# Exploring a nanobody interface with thioredoxin

The target was thioredoxin: MSEHIHYVTDSNFEAEVLQAQTPVLVDYWAEWCGPCKMIAPILDDVAKEYAGKLKVAKLNIDENQETPAKFGIRGIPTLMLFKGGNVEATKVGALSKSQLTAFIDSNL

The starting nanobody was: QLQLVESGGGLVQAGGSLRLSCTASGSSLIMGWFRQGPGKEREFVAVIDNVDGRTYYVDSVKGRFTISRDNAKNTLYLQMNSLKSEDTAVYYCAAADNPIVYEFYWGKGTRVTVSS

Computed backbone of the complex, before any changes:
């Protein structure tokens, strides 16, 4: 459906996020999370806009419980920016597009 | 905390139009509409980013539905044109505040029935 969103799991998180050659923004979400659904199209828009500069990934926390626990995810939506396999920045809660691009730009 | 009250639902014939309203007790960064049809899960319909005015729609309503907001009145609208029987649902207004949101605000819903 979305050409620019990478759906990741506990089993492929290492390869798709930690070993990625570009920065990765991970969206931790769940089907029951209304604010997650409201920002999803904003994330699609950002993923297109930042193609080649940033990989946008989504991890469903109901289907994948190891990674959220490992990175201390305590609320959703959570956006976590990885650079070189390390957590560079974290933002919790729903964001407008301008807030999201500011978060990304200040941490790339 | 944030109160959302929907109105404007009703019975309409296929091809017809209806405008839904949602009055909010305060401002939020993102507002939108969801709907739940008979025997279906609640699905996303449309969202407006209150900061820059960008709008986003599920594919099935693009070109037919328009989300908009009157910031002075804290009122969200959904103009629904060219209605189909598939649009029959309870429509819910929704809002999300920043920066930290475990709370998600739903209205009580307004029913739209599209008869063929």
């Amino acid at each position: 459906m979305s050409e620019h969103i990478h759906y990741v799991t506990d089993s492929n998180f290492e390869a798709e996020v930690l070993q990625a050659q570009t920065p990765v923004l991970v969206d931790y979400w769940a089907e029951w999370c209304g604010p997650c659904k409201m920002i999803a199209p904003i994330l699609d828009d950002v993923a297109k806009e930042y193609a080649g500069k940033l990989k946008v990934a989504k991890l469903n926390i109901d289907e994948n419980q190891e990674t959220p626990a490992k990175f201390g995810i305590r609320g959703i939506p959570t956006l976590m920016l990885f650079k070189g396999g390390n957590v560079e920045a974290t933002k919790v809660g729903a964001l407008s597009k301008s807030q999201l691009t500011a978060f990304i730009d200040s941490n790339l | 905390q944030l109160q959302l009250v929907e109105s404007g639902g009703g019975l309409v014939q296929a091809g017809g139009s209806l405008r839904l309203s949602c009055t909010a007790s305060g401002s939020s960064l993102i507002m939108g509409w969801f709907r739940q049809g008979p025997g279906k899960e609640r699905e996303f319909v449309a969202v407006i980013d209150n900061v820059d005015g960008r709008t986003y729609y599920v594919d099935s309503v693009k070109g037919r539905f328009t989300i908009s907001r009157d910031n002075a009145k804290n009122t969200l609208y959904l103009q629904m044109n060219s209605l189909k029987s598939e649009d029959t649902a309870v429509y819910y207004c929704a809002a999300a505040d920043n920066p930290i949101v475990y709370e998600f605000y739903w209205g009580k819903g307004t029913r739209v029935t599209v008869s063929s």

Every structure and binding outcome here was predicted from a modeled interface, and none was measured.

## Facing the target's M38 and D45

The first step, G32->Y in the binder (numbered sequentially along the chain, without an antibody scheme), was predicted to lower binding. G32 had only grazed the target's M38, and with tyrosine there the nanobody could not be placed reliably on the target. Glycine has no side chain, so a light contact can look like an invitation to fill a gap. In this case the space may have been needed by M38 itself. The starting design remained the baseline.

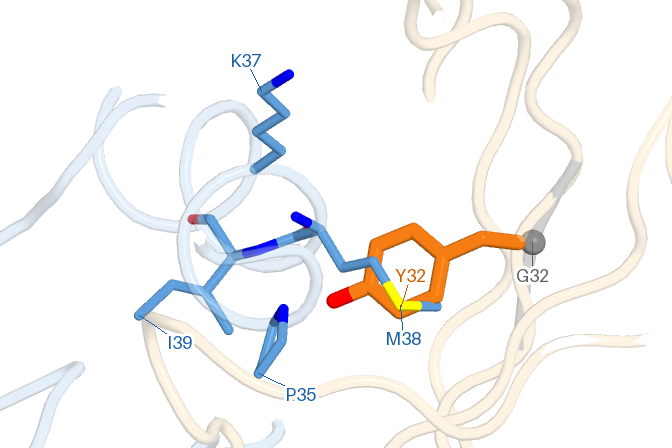
G32->Y laid onto the baseline pose near target P35, K37, M38 and I39, with the old side chain in gray, the new one in orange and target residues in blue. Only one of the repeated predictions is pictured each time, with dashes for its possible hydrogen bonds; a bond that most other predictions lack is treated as absent in the text.

The binder replacement I30->Y also appeared detrimental to predicted binding. I30 had rested against the target's M38 and L95, both hydrophobic, whereas the tyrosine variant had no dependable pose. A long, flat ring ending in a hydroxyl probably fitted poorly where a compact aliphatic side chain had been, and isoleucine stayed.

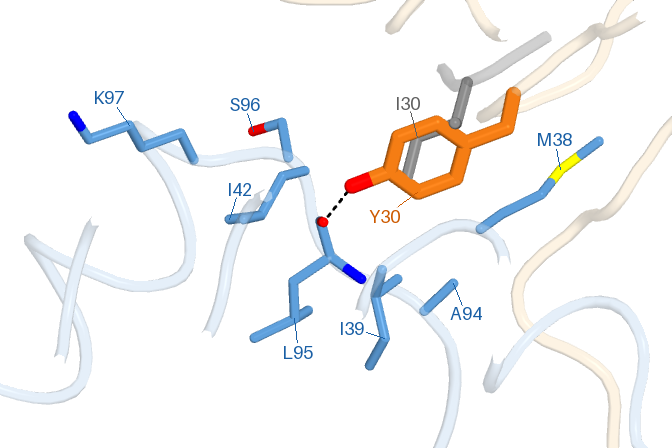
I30->Y beside target M38, I39, I42 and L95.

With R54->A in place, the binder was expected to underperform the baseline. R54 had formed a salt bridge with the target's D45 while lying against the target's K97, another positive residue. Alanine removed that possible repulsion, but it also gave up the salt bridge and the packing, and no convincing complex emerged. Those interactions seem to have outweighed the cost of the like charge, so arginine was kept.

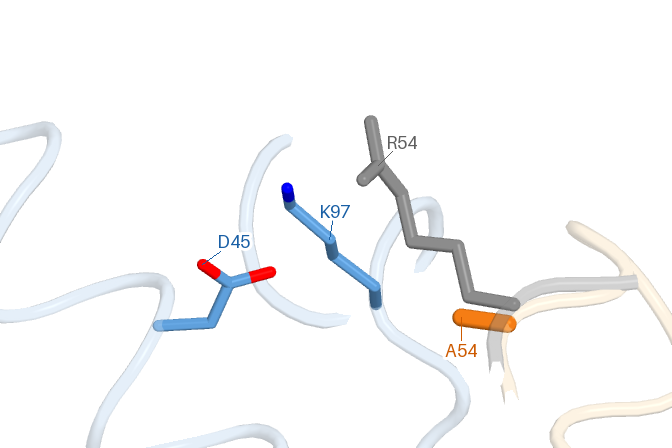
R54->A with target D45 and K97.

Back at binder position 30, I30->T lowered computed binding. Threonine keeps isoleucine's branch next to the backbone, but it is shorter and carries a hydroxyl. The variant's pose was uncertain, though a likely explanation is that it offered too little hydrophobic surface to the target's M38 and L95. The baseline did not change.

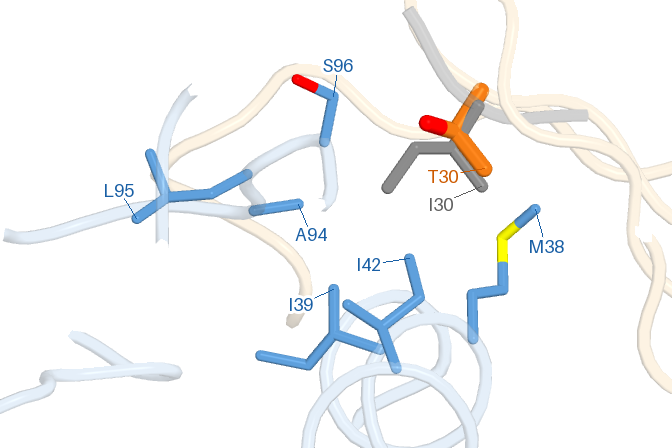
I30->T overlaid on the baseline pose, with target M38, I39, I42 and L95.

## Beside the target's G34 and P35

F104->M appeared beneficial to binding in the prediction. The binder's F104 had covered the target's G34, P35 and M38 at the start of a helix, and methionine touched the same residues.

The differences lay elsewhere. Binder A96 now met target P35, binder N98 made a hydrogen bond to the backbone of target V92, and binder Y102 formed a backbone-to-backbone hydrogen bond with target I76. Binder A94 lost its contact with target M38. Exchanging a rigid ring for a flexible hydrophobic chain may have let the surrounding binder loop settle more closely against the target. The M104 design became the baseline.

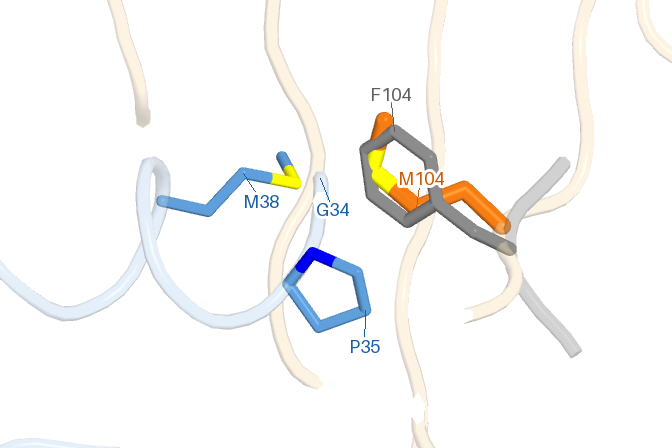
F104->M against target G34, P35 and M38.

With M104->I in place, the binder was predicted to fall far short of this new baseline. Methionine's fit over the target's G34, P35 and M38 gave way to an unresolved binding mode. The two residues are similar in size and both are hydrophobic, which points to shape as the cause. Isoleucine branches close to the backbone and, like phenylalanine, is less able to bend along a surface. M104 was retained.

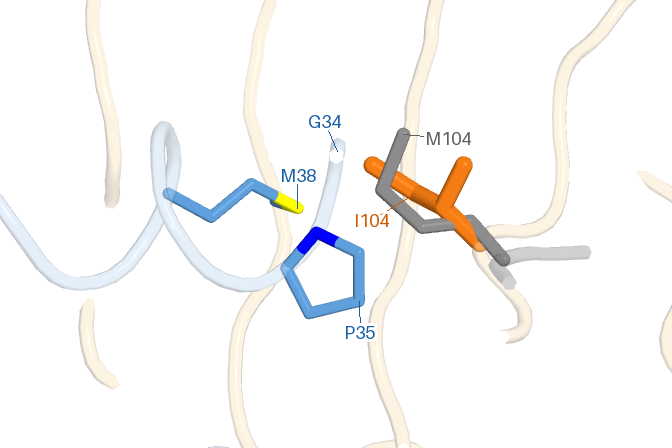
M104->I against target G34, P35 and M38.

## Along the target's helix from M38 to D45

In the next step, I30->R sharply lowered predicted binding. In the current baseline the binder's I30 leaned on the target's M38, and the arginine variant could not be positioned with confidence. Burying a charged group among hydrophobic side chains means stripping away its water with little in return, which plausibly accounted for the loss. The replacement was dropped.

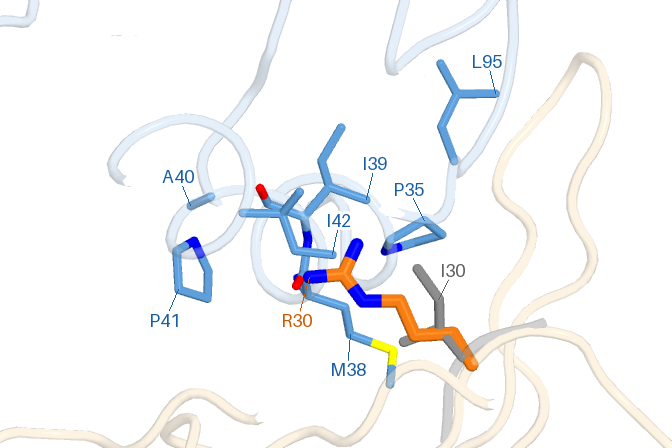
I30->R superimposed on the baseline pose, among target M38, I39, I42 and L95.

Y56->N appeared highly detrimental to modeled binding. The binder's Y56 had been doing two jobs, lying against the target's P41, I42 and D45 and hydrogen bonding to D45. The asparagine variant yielded no trustworthy pose. Asparagine can form hydrogen bonds too, but it was probably too short to reach the same partner or cover the same stretch of helix. Tyrosine stayed.

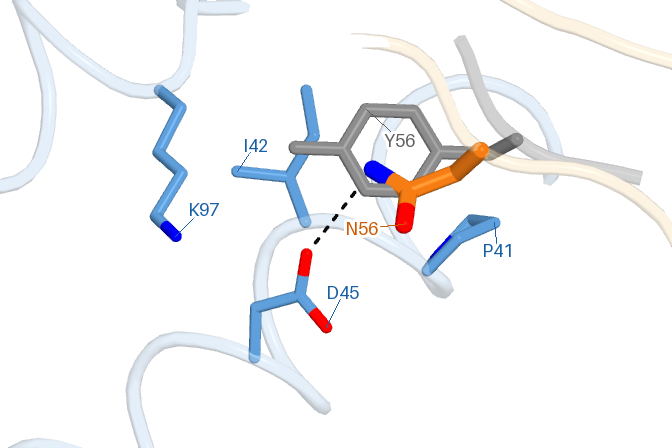
Y56->N with target P41, I42, D45 and K97.

Carrying Y56->R instead, the binder was again predicted to do far worse than the baseline. Arginine has the length that asparagine lacks and could in principle pair with the target's D45, yet no well-defined complex was found. It may have been a poor substitute for the ring over the target's P41 and I42, and it added positive charge near the target's K97. This replacement was also set aside.

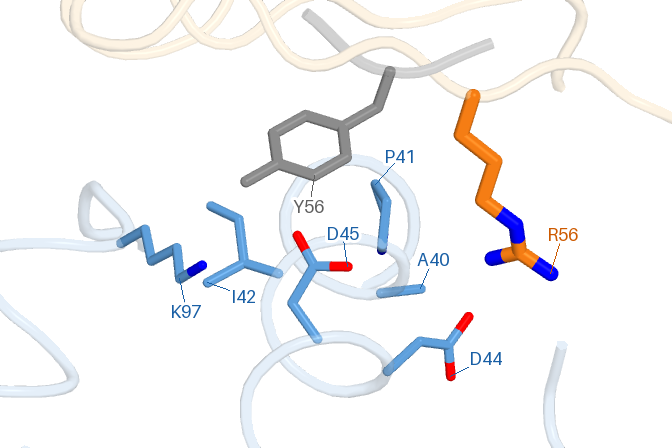
Y56->R with target P41, I42, D44, D45 and K97.

At binder position 32, G32->I greatly reduced computed binding. Where glycine had lightly brushed the target's M38, isoleucine left the placement of the binder in doubt. Isoleucine is chemically a good partner for methionine, so this result and the earlier tyrosine both suggested a lack of room. Glycine was kept.

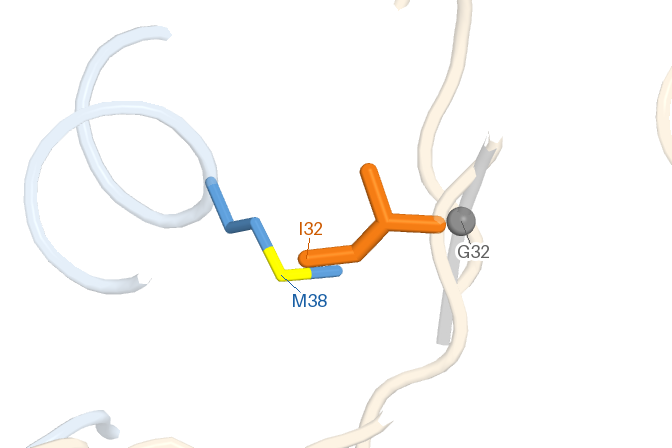
G32->I laid onto the baseline pose beside target M38.

I30->L appeared strongly beneficial to predicted binding. The binder's I30 had contacted the target's M38, and L30 kept that contact while also reaching the target's I42, one turn along the helix.

Leucine has the same atoms as isoleucine, with its branch one carbon farther from the backbone. That shift probably put hydrophobic bulk where the helix could use it, without the polarity or extra size of threonine, tyrosine and arginine. L30 joined M104 in the baseline.

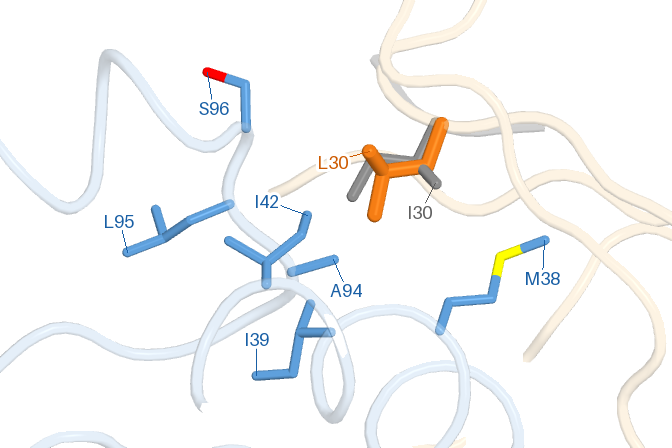
I30->L among target M38, I39, I42 and L95.

With L30->D in place, the binder was expected to underperform the baseline by a wide margin. Leucine had spanned the target's M38 and I42, while the aspartate variant had no credible docked arrangement. Aspartate branches at the same point as leucine but ends in a negative charge, so a similar outline was apparently not enough on this hydrophobic surface. L30 stayed.

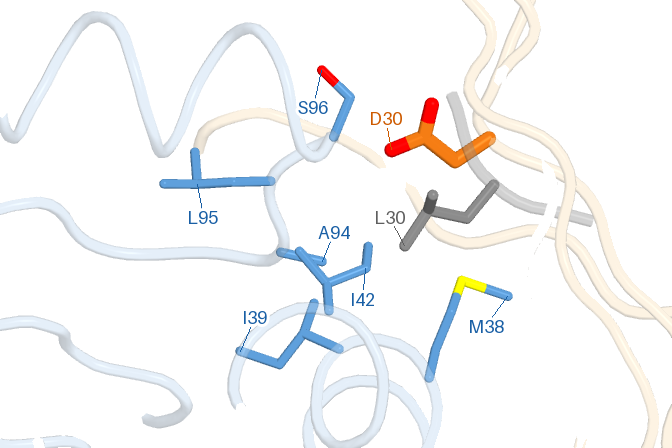
L30->D among target M38, I39, I42 and L95.

The following step, G32->W in the binder, lowered predicted binding steeply. Glycine's glancing contact with the target's M38 was exchanged for the largest side chain available, and the modeled complex became unreliable. As with tyrosine and isoleucine, the simplest reading was that added bulk held the helix away from the binder. The baseline kept G32.

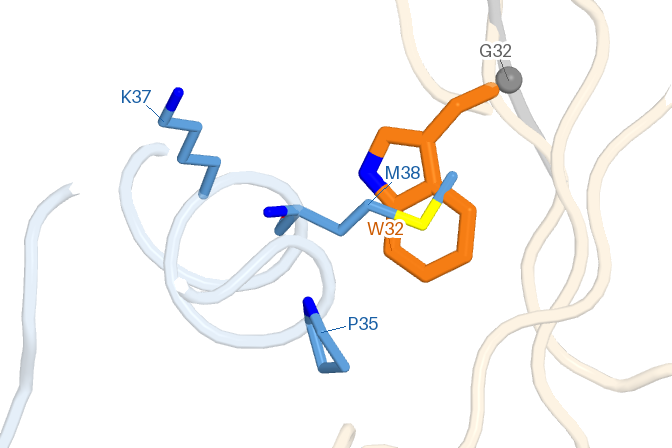
G32->W overlaid on the baseline pose, with target P35, K37 and M38.

Y56->Q appeared very damaging to computed binding. The binder's tyrosine had supplied contact with the target's P41 and I42 and a hydrogen bond to its D45, and glutamine gave no clear pose to compare. It reaches farther than asparagine but still has no broad aromatic face. All three replacements at this position were consistent with a need for the ring, although none separated its role from that of the hydroxyl. Y56 remained.

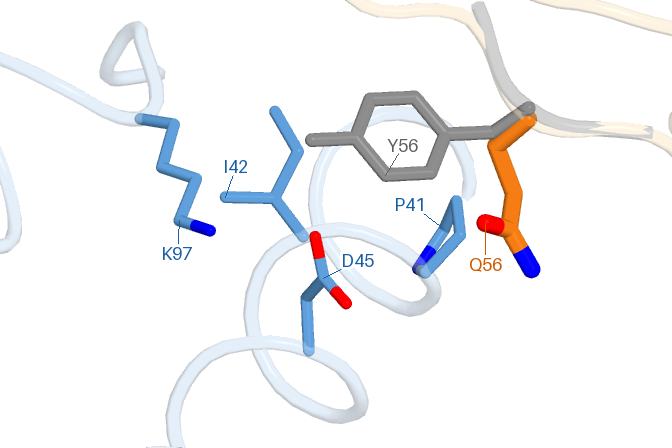
Y56->Q superimposed on the baseline pose, with target P41, I42, D45 and K97.

## The target's loops at W32 and I76

With Y102->N in place, the binder was predicted to outbind the baseline. Its Y102 had lain against the target's W32 and shared a backbone-to-backbone hydrogen bond with the target's I76. N102 preserved both interactions and added a hydrogen bond from its side chain to the backbone of I76.

Loops often leave backbone groups free for hydrogen bonding, and asparagine's short amide is well suited to meeting them when two chains already run close together. The added bond probably explained the gain. N102 was carried forward with L30 and M104.

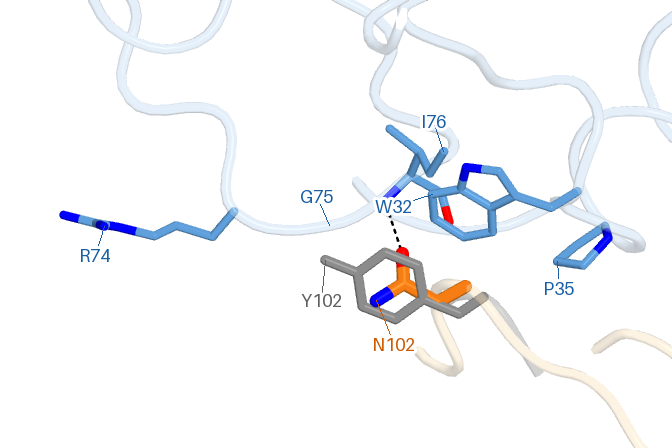
Y102->N near target W32, P35, R74, G75 and I76.

## Around the target's M38

Here L30->W in the binder was predicted to lower binding drastically. Leucine had fitted against the target's M38 and I42, but the tryptophan variant could not be seated with any certainty. Tryptophan offers plenty of hydrophobic surface, so the likely problem was the size and rigidity of its rings, echoing the earlier tyrosine at this position. Leucine was retained.

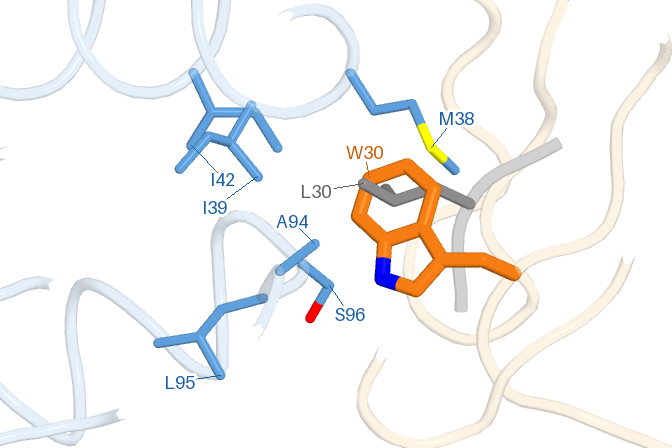
L30->W among target M38, I39, I42 and L95.

V47->Y appeared severely detrimental to modeled binding. The binder's V47 had been one of the side chains surrounding the target's M38, and tyrosine left no reliable picture of the complex. The larger ring may have crowded the helix, though a single replacement could not distinguish bulk from polarity. The baseline kept valine.

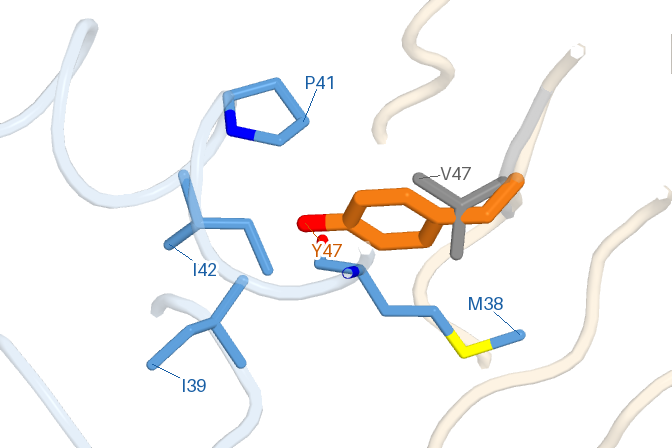
V47->Y laid onto the baseline pose, with target M38, I39, P41 and I42.

## The interface as a whole

The best design combined I30->L/Y102->N/F104->M. It was predicted to bind far better than the starting nanobody, and its interface was modeled with confidence.

Its sequence was: QLQLVESGGGLVQAGGSLRLSCTASGSSLLMGWFRQGPGKEREFVAVIDNVDGRTYYVDSVKGRFTISRDNAKNTLYLQMNSLKSEDTAVYYCAAADNPIVNEMYWGKGTRVTVSS

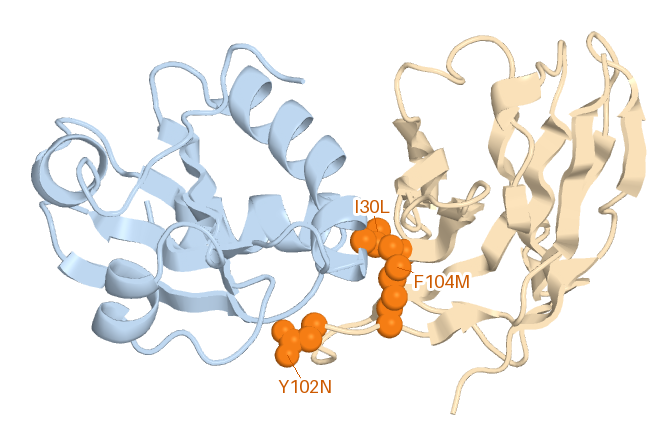
The whole final complex, with thioredoxin in pale blue, the binder in pale orange and the side chains that differ from the start as orange spheres.

The predictions favored a binder that surrounded thioredoxin's M38 with closely fitting hydrophobic side chains, supplied here by L30, F34, V47 and M104. Leucine was the best residue tried at binder position 30, where it also reached the target's I42. Flexible methionine was the best at 104, over the target's G34 and P35. Binder position 32 did best with no side chain at all.

Around that center, the models favored well-placed hydrogen bonds. Tyrosine at binder position 56 covered the target's P41 and I42 while bonding to D45, and asparagine at 102 engaged the backbone of the target's I76. Arginine was preferred to alanine at binder position 54, but its salt bridge was absent from the final model, so its value there was less certain. The binder's L29, D49 and V51 also met the target's stretch from S96 to Q99, although no step tested them.

The choices to avoid, according to these predictions, were polar, charged or aromatic residues at binder position 30, added bulk at 32, tyrosine at 47, nonaromatic polar substitutes at 56 and a branch close to the backbone at 104.